# Reading a nanobody interface on a bacterial CRM domain

At the center of this binding site is a histidine near the end of a helix, with a short greasy strand just after it in the sequence. Its ring offers a surface to pack against, and its backbone can take part in hydrogen bonds. The protein is a CRM domain-containing protein from Bacteria; CRM domains are best known as RNA-binding modules.

Target sequence: MLTGKQKRHLRALGHSLKPIIQIGKKEIEEALINEVNAALEHHELIKVKLLESCMLDKHESSEMLARACNAQVAQILGRTFLLYRPAETPVIVLPAAAKPARAQS

The binder is a nanobody, a single antibody domain that makes most of its contacts through three loops, CDR1 to CDR3.

Starting nanobody: EVQLVESGGGQVETGGSLRLSCQASGSLSSLFVIAWFRQRPGKEREFVATIIIPGDSTTYGSSVKGRFTISRDNAKSTVYLQMNSLKPEDTAVYYCYAREGYSSSWGQGTQVTVSS

The predicted pose of the binder on its target:
């Protein structure tokens, strides 16, 4: 679960992103889920756009896609949203995103 | 794609200090993330420190917090890692990483060796 601080961090990183995944009239099918999984593994943070031909609500579609890809929604803005999933060896490190720091004595 | 060049590595005794530099080919104000990672002998690459531009939000790995400081100099397009109170377990190749949009780059790495 992303904290408010973590979401602000991801929104700053996502400000300049162009959408690389588009959801159209076929909505959220297996091919789209596979494409999103590959993009998340490569980029960790991606922007998705709902085309006008998509019948799904943006909140419903963002939650459905995030759940299917084991990802988190960092922002919903207009007809776009940001998805975040750290790769196995992450390069985007969030405040407190690694493992919780061990208590210092 | 931004080019990154690390420098400042070397050998130092336990308790000593070094400052690493990472020079970027473009303006730092156009980069959103610059970070240092390291790879210790026989270990996977691990996170050391990051700075988010703009706003200069910094985050440190737990093993270096309080000892290492990341900073930047926009005029020189350079990010620094000041490493104090060095320990033998800090021996590693240190890599600079930068991300802007969907583009990311790694430097070639610079060796830091901390002798007992």
């Amino acid at each position: 679960m992303l904290t408010g601080k973590q979401k602000r961090h991801l929104r700053a990183l996502g400000h300049s992103l162009k959408p690389i995944i588009q959801i159209g009239k076929k909505e959220i099918e297996e091919a789209l889920i596979n494409e999103v999984n590959a993009a998340l593994e490569h980029h960790e943070l991606i922007k998705v756009k709902l085309l006008e031909s998509c019948m799904l609500d943006k909140h419903e579609s963002s939650e459905m896609l995030a759940r299917a890809c084991n990802a988190q929604v960092a922002q919903i803005l207009g007809r776009t949203f940001l998805l975040y999933r750290p790769a196995e060896t992450p390069v985007i490190v969030l405040p407190a995103a690694a493992k919780p720091a061990r208590a210092q004595s | 794609e931004v080019q990154l060049v690390e420098s400042g590595g070397g050998q130092v005794e336990t308790g000593g200090s070094l400052r690493l530099s990472c020079q970027a080919s473009g303006s730092l104000s156009s980069l959103f993330v610059i970070a240092w990672f390291r790879q210790r002998p026989g270990k996977e690459r691990e996170f050391v420190a990051t700075i988010i531009i703009p706003g200069d939000s910094t985050t440190y790995g737990s093993s270096v917090k309080g000892r290492f400081t990341i900073s930047r100099d926009n005029a020189k397009s350079t990010v620094y890692l000041q490493m104090n109170s060095l320990k033998p377990e800090d021996t590693a190749v240190y890599y600079c990483y930068a991300r802007e949009g969907y583009s990311s780059s790694w430097g070639q790495g610079t060796q830091v060796t901390v002798s007992s």

Residues are numbered sequentially along each chain. Every structure here, and every gain, loss or lack of change, was computed rather than measured.

## The target surface

The histidine is H43. Around it lay L17, K18 and I20 from a loop, and L45, I46 and K47 from the strand. The helix residues H9, A12 and L13 formed a second area, and the loop from T89 to A96, rich in hydrophobic residues, formed a third.

In the starting model, the nanobody's Y102, in CDR3, covered the H43 area. Its ring packed on L17, I20, H43 and I46, while its side chain hydrogen-bonded to the backbone of K18 and K47. R99, also in CDR3, reached the backbone of H43 and L45. CDR1 residues F32 and V33 met L13, and CDR2 residue I52 met H9. Nanobody residues Y97, F37 and W106 packed on V91, and F47 on V93.

Each mutant was compared with the parent, the best design so far. A mutant that ranked better became the new parent.

## Y102 and F32, facing H43 and L13

The first mutant changed Y to S at position 102, the CDR3 residue packed among L17, I20, H43 and I46 of the target. It ranked far worse than the parent, which stayed in place. The model no longer settled on a trustworthy placement, so there were no new contacts to read. Serine keeps a hydroxyl but has no ring, and the lost packing probably mattered.

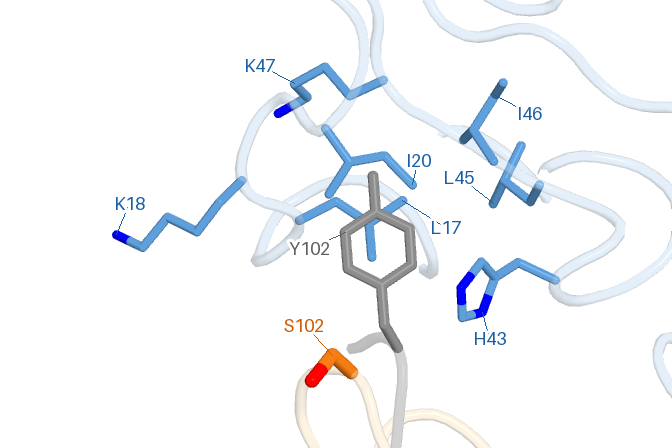
Y102S, with the new side chain in orange laid onto the earlier design's pose, the old one in gray, and target residues L17, K18, I20, H43, L45, I46 and K47 in blue. In every panel, a dashed line is a polar contact in that particular model; a bond that most other predictions lack is treated as absent in the text.

Another mutant paired Y to W at position 102 with F to N at position 32. F32, in CDR1, had packed on the target's L13 and S16. By the model, this pair was far less likely to bind than the parent, and its pose could not be trusted. Tryptophan is aromatic but larger than tyrosine, so it may not have fitted the same space. With two changes made together, the fault can't be assigned to either.

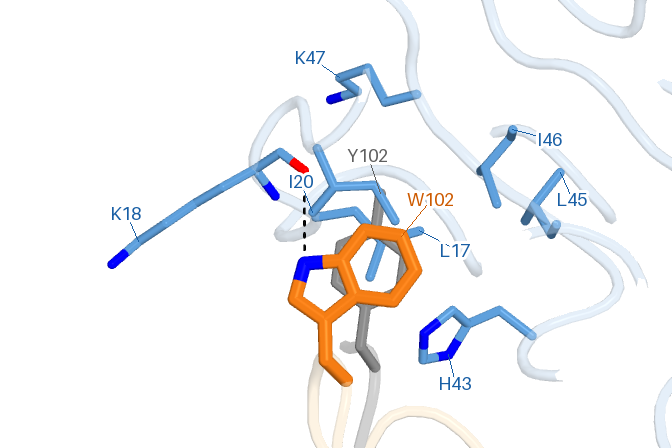
Y102W, with target residues L17, K18, I20, H43, L45, I46 and K47.

The same CDR3 position then went from Y to N, alongside T to P at position 59. T59, in CDR2, had only grazed the target's L94 and P95. The mutant ranked far lower, and the parent was kept. Again no reliable interface emerged. Asparagine is polar but has no aromatic ring to cover the hydrophobic residues near H43, which may explain part of the drop, though the proline could have contributed.

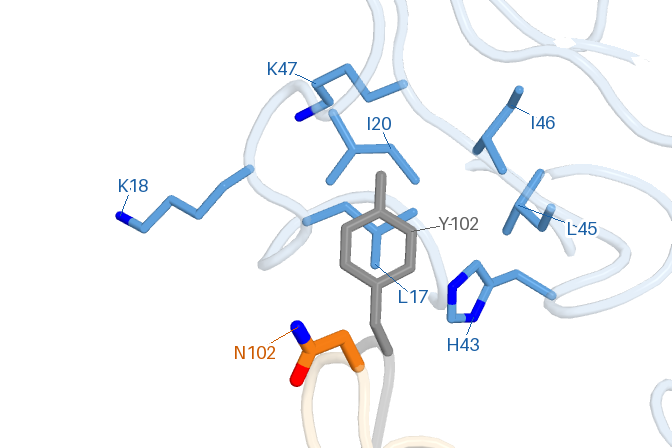
Y102N laid onto the earlier design's pose, with target residues L17, K18, I20, H43, L45, I46 and K47.

Two positive charges came next: F to R at position 32, by L13 and S16, and Y to K at position 102, by the H43 patch. The model made this mutant far less likely to bind than the parent. It offered no dependable pose from which to read contacts. Charged side chains are usually poor replacements for aromatic rings on hydrophobic residues, a plausible reason here, but the two changes were not separated.

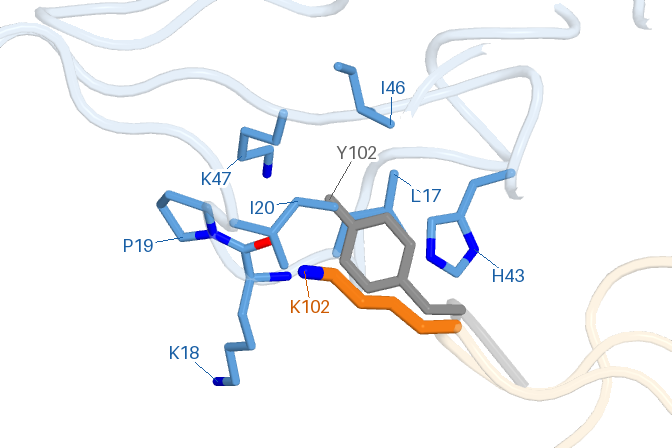
Y102K laid onto the earlier design's pose, with target residues L17, K18, P19, I20, H43, I46 and K47.

## From V91 to L13 and H9

Attention moved along CDR3, with Y to F at position 97 and G to K at position 101. Y97 had packed on the target's V91, while G101 sat lightly against S16 and L17. The mutant ranked far worse, leaving the parent unchanged, and the predicted placement was unreliable. Lysine puts a long, charged side chain where glycine had none, so crowding is a possible cause. The pair leaves the role of Y97F open.

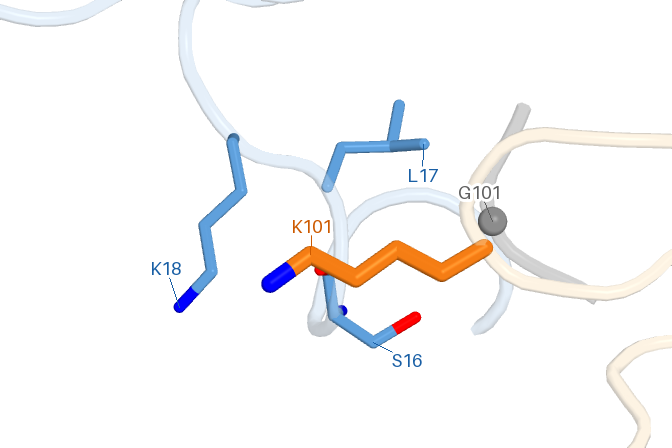
G101K laid onto the earlier design's pose, with target residues S16, L17 and K18.

In CDR1, F became V at position 32 and V became A at position 33. The old phenylalanine had packed on the target's L13 and S16, and the old valine on L13. This mutant ranked better than the parent and replaced it. V32 still packed on L13, A33 only brushed it, and the binder's T59 now packed on P95. Smaller side chains may have let the nanobody settle more favorably, but the gain belongs to the pair.

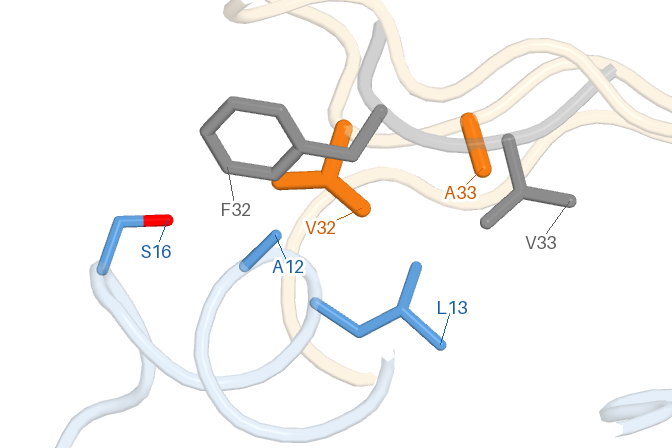
F32V and V33A, with target residues A12, L13 and S16.

From that new parent, T went to R at position 59 and R to Y at position 99. T59 had packed on the target's P95, and R99 had hydrogen-bonded to the backbone of H43 and L45. The result ranked far lower, so the parent held. R59 lay loosely near R8, H9 and A12, Y99 packed on L13, and the binder's W106 lost V91. Losing arginine's hydrogen bonds probably hurt, though R59 may share the blame.

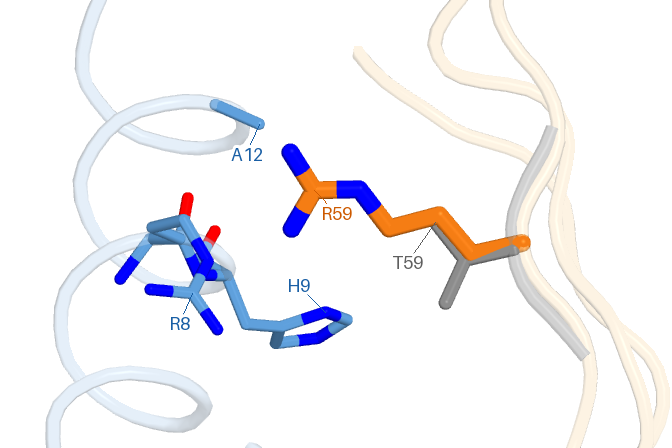
T59R, with the old binder laid onto the new pose and target residues R8, H9 and A12.

A further mutant combined I to W at position 52 with Y to K at position 97. In the parent, I52 packed on the target's H9 and L13, and Y97 on V91. By the model, the double mutant was far less likely to bind. No convincing interface was left to examine. A lysine charge against hydrophobic V91 is a likely problem, but tryptophan's extra bulk at position 52 was never tested alone.

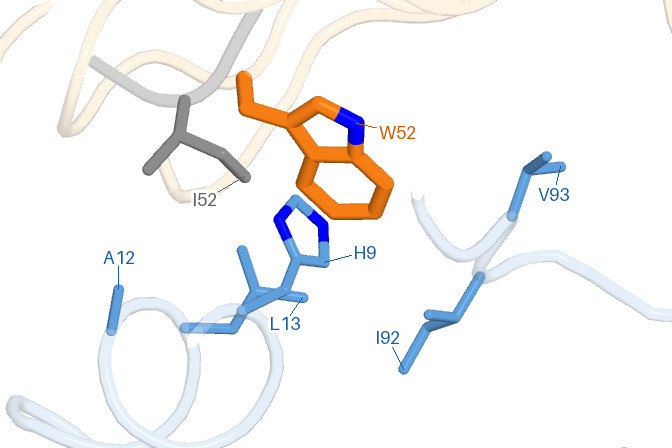
I52W, with target residues H9, A12, L13, I92 and V93.

## Y102 and its neighbors, facing H43

Position 102 was changed on its own again, from Y to Q. In this parent the tyrosine kept its packing and its side-chain hydrogen bonds to the backbone of K18 and K47, and its own backbone also hydrogen-bonded to H43. The mutant ranked far worse than the parent. The model could not place it with confidence. Glutamine can form hydrogen bonds, but it lacks the aromatic ring that had covered L17, I20 and I46, which probably counted against it.

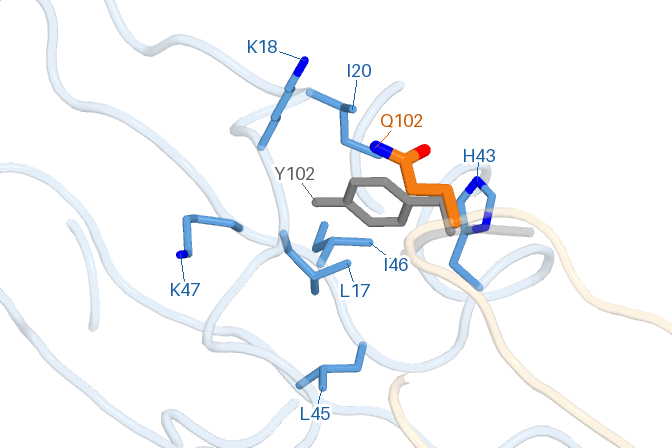
Y102Q laid onto the earlier design's pose, with target residues L17, K18, I20, H43, L45, I46 and K47.

Next, I to L at position 52 accompanied Y to R at position 102. The isoleucine had packed on the target's H9 and L13; the tyrosine held the H43 patch. This pair ranked far below the parent, with no pose firm enough to show what either new residue touched. Arginine brings a charge to a largely hydrophobic spot, a reasonable suspect. The effect of leucine at 52 remained hidden behind it.

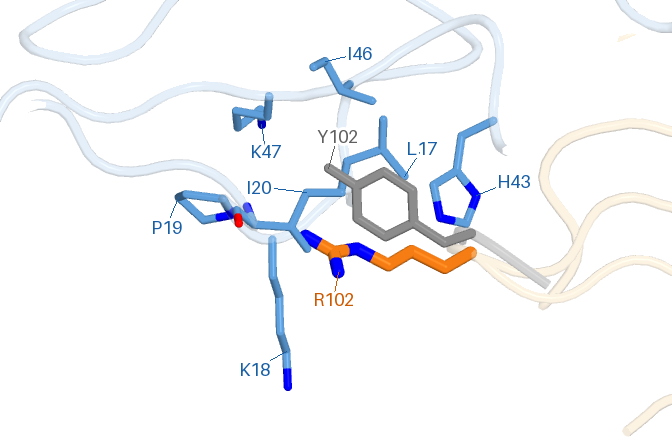
Y102R laid onto the earlier design's pose, with target residues L17, K18, P19, I20, H43, I46 and K47.

Y to H at position 102 was a single change that kept an aromatic ring beside H43, in place of the tyrosine and all its contacts there. The histidine mutant was far less likely to bind, by the model, and the parent stayed. Its placement, too, was uncertain. Histidine's ring is smaller and more polar than tyrosine's, which may have made it a poorer cover for the hydrophobic residues.

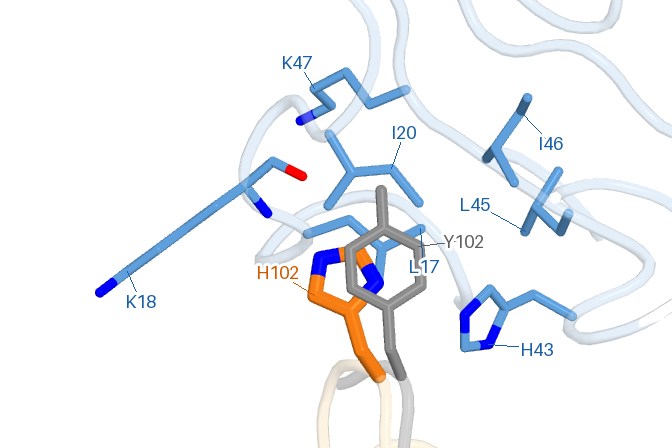
Y102H laid onto the earlier design's pose, with target residues L17, K18, I20, H43, L45, I46 and K47.

Two conservative swaps were then made together: R to K at position 99 and Y to F at position 102. R99 had hydrogen-bonded to the target backbone at H43 and L45, and Y102 to that at K18 and K47. The mutant ranked far worse. Its pose was too uncertain to yield contacts. Phenylalanine keeps the ring but has no hydroxyl, so it could not replace tyrosine's side-chain hydrogen bonds. Whether that or the lysine mattered more is unknown.

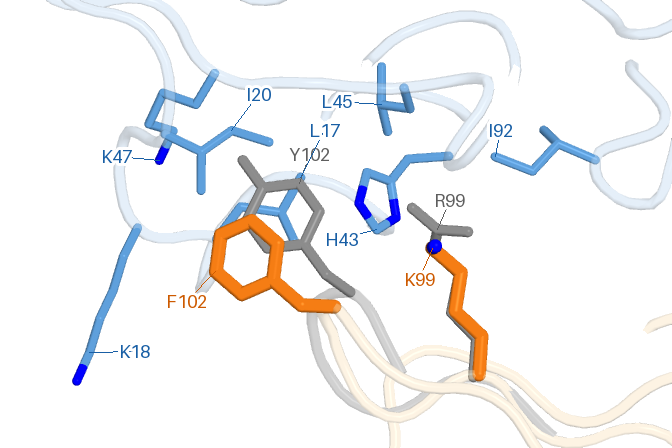
Y102F and R99K laid onto the earlier design's pose, with target residues L17, K18, I20, H43, L45, K47 and I92.

## Across L13, the V93 to P95 stretch and H43

A33, which had only skimmed the target's L13, was changed from A to L. The mutant ranked about level with the parent, so the parent kept its alanine. L33 did pack on L13, as a larger hydrophobic side chain might be expected to do. The contacts don't explain why this brought no predicted benefit.

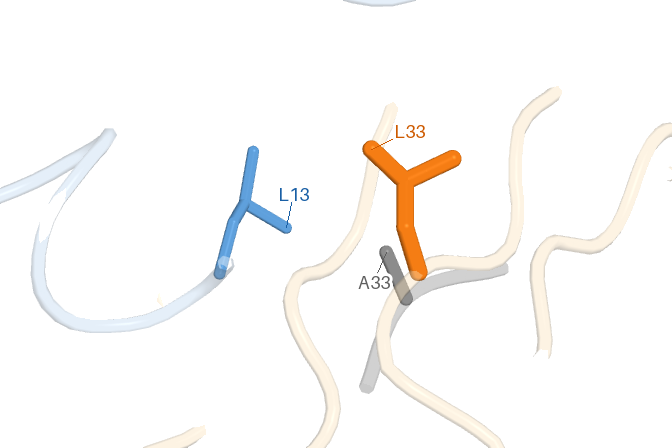
A33L, with target residue L13.

In CDR2, I became F at position 52, where the isoleucine had packed on the target's H9 and L13. This mutant ranked better and became the new parent. F52 packed on H9, V93, L94 and P95, and V32 added A12 to its contacts. In exchange, T59 lost P95 and Y102's backbone lost its hydrogen bond to H43. The larger aromatic side chain probably helped by covering more of the hydrophobic loop.

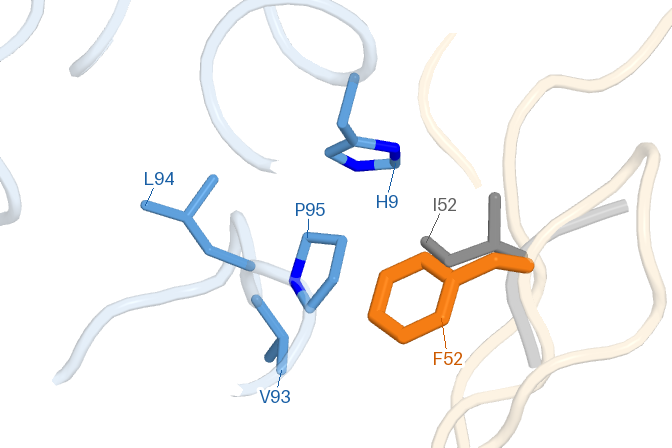
I52F, with the old binder laid onto the new pose and target residues H9, V93, L94 and P95.

The new phenylalanine was then changed from F to Y at position 52, adding a hydroxyl to the ring that lay on H9, V93, L94 and P95. The model ranked this mutant far lower than its parent. Y52 packed on L13 instead, V32 lost A12, and R99 lost its packing on I92, although Y102's backbone regained its hydrogen bond to H43. The added polarity was perhaps a poor match for the hydrophobic loop.

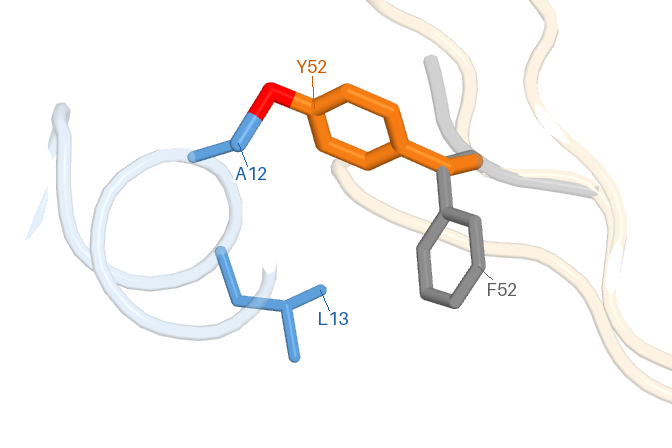
F52Y, with the old binder laid onto the new pose and target residues A12 and L13.

At position 102, Y to P replaced the tyrosine that packed around H43 and hydrogen-bonded to the backbone of K18 and K47. The proline mutant was far less likely to bind than the parent, by the model. The nanobody took up a different pose, with P102 packed on H42. Proline has neither an aromatic ring nor a side-chain hydroxyl, so it could not reproduce the tyrosine's contacts.

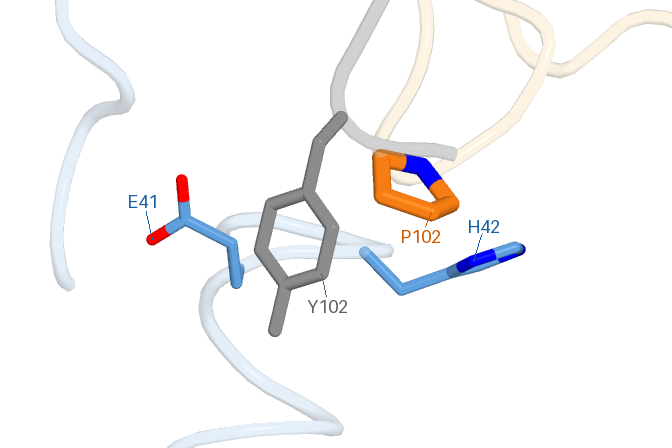
Y102P, with the old binder laid onto the new pose and target residues E41 and H42.

Position 32, in CDR1, was changed from V to S, where the valine had packed on the target's A12 and L13. The mutant ranked far worse, and the parent remained the best design. No trustworthy pose came back. Serine is close to valine in size but polar, so the likeliest loss is hydrophobic contact with A12 and L13.

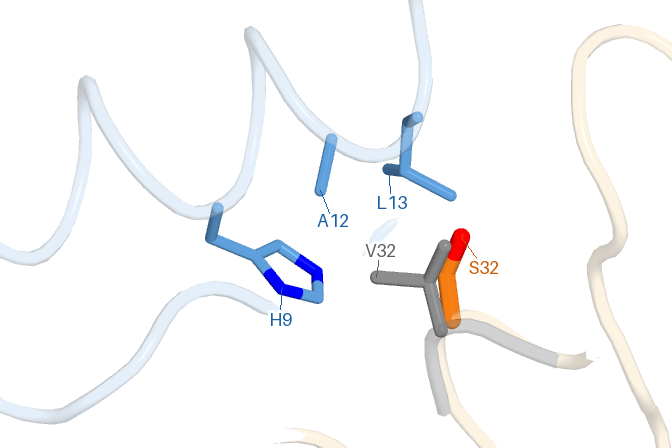
V32S laid onto the earlier design's pose, with target residues H9, A12 and L13.

The best design overall therefore carried V32, A33 and F52, and it ranked far better than the starting nanobody.

Best design: EVQLVESGGGQVETGGSLRLSCQASGSLSSLVAIAWFRQRPGKEREFVATIFIPGDSTTYGSSVKGRFTISRDNAKSTVYLQMNSLKPEDTAVYYCYAREGYSSSWGQGTQVTVSS

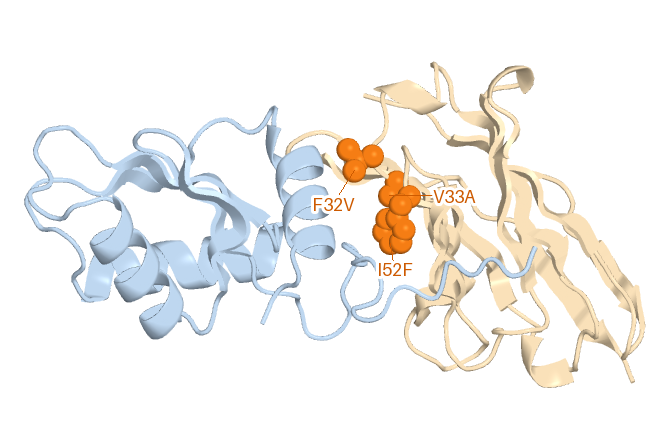
The whole final complex, with the target in pale blue, the binder in pale orange, and the side chains that differ from the start shown as orange spheres.

## What this target wants from a binder

The predictions favored a tyrosine at binder position 102 above all. Serine, glutamine, histidine and proline each ranked far worse there as single changes. Asparagine, lysine, arginine, tryptophan and phenylalanine also failed, but always with a second change. The simplest reading is that the patch around H43 favors an aromatic ring that also carries a hydroxyl: the ring for L17, I20, H43 and I46, the hydroxyl for the backbone of K18 and K47.

Beside it, R99 appeared to suit the backbone of H43 and L45. Both replacements, tyrosine and lysine, came in losing pairs, so keeping arginine is a sensible default rather than a settled rule.

At position 52, a large, purely hydrophobic aromatic side chain was favored. Phenylalanine improved on isoleucine and reached H9, V93, L94 and P95, while tyrosine ranked far worse. Tryptophan and leucine were never tried alone.

Against A12 and L13, position 32 favored a compact hydrophobic residue. Valine arrived in an improving pair, and serine alone was costly; asparagine and arginine also lost, each alongside a change at 102. Position 33 was more forgiving, with alanine and leucine ranking about the same.

The V91 to V93 stretch was met by the binder's Y97, F37, F47 and W106, with E44 hydrogen-bonding to T89 nearby. The framework residues among these were never varied, so their importance is inferred from contacts alone. For Y97, a hydrophobic or aromatic side chain seems the safer choice, since lysine lost in a pair, as did phenylalanine.

What the predictions advise against is polarity or charge facing A12 and L13 or the V93 to P95 stretch, and any replacement at 102 that gives up the ring or its hydroxyl. Added bulk at 101 also looks risky, though it was tested only in a pair.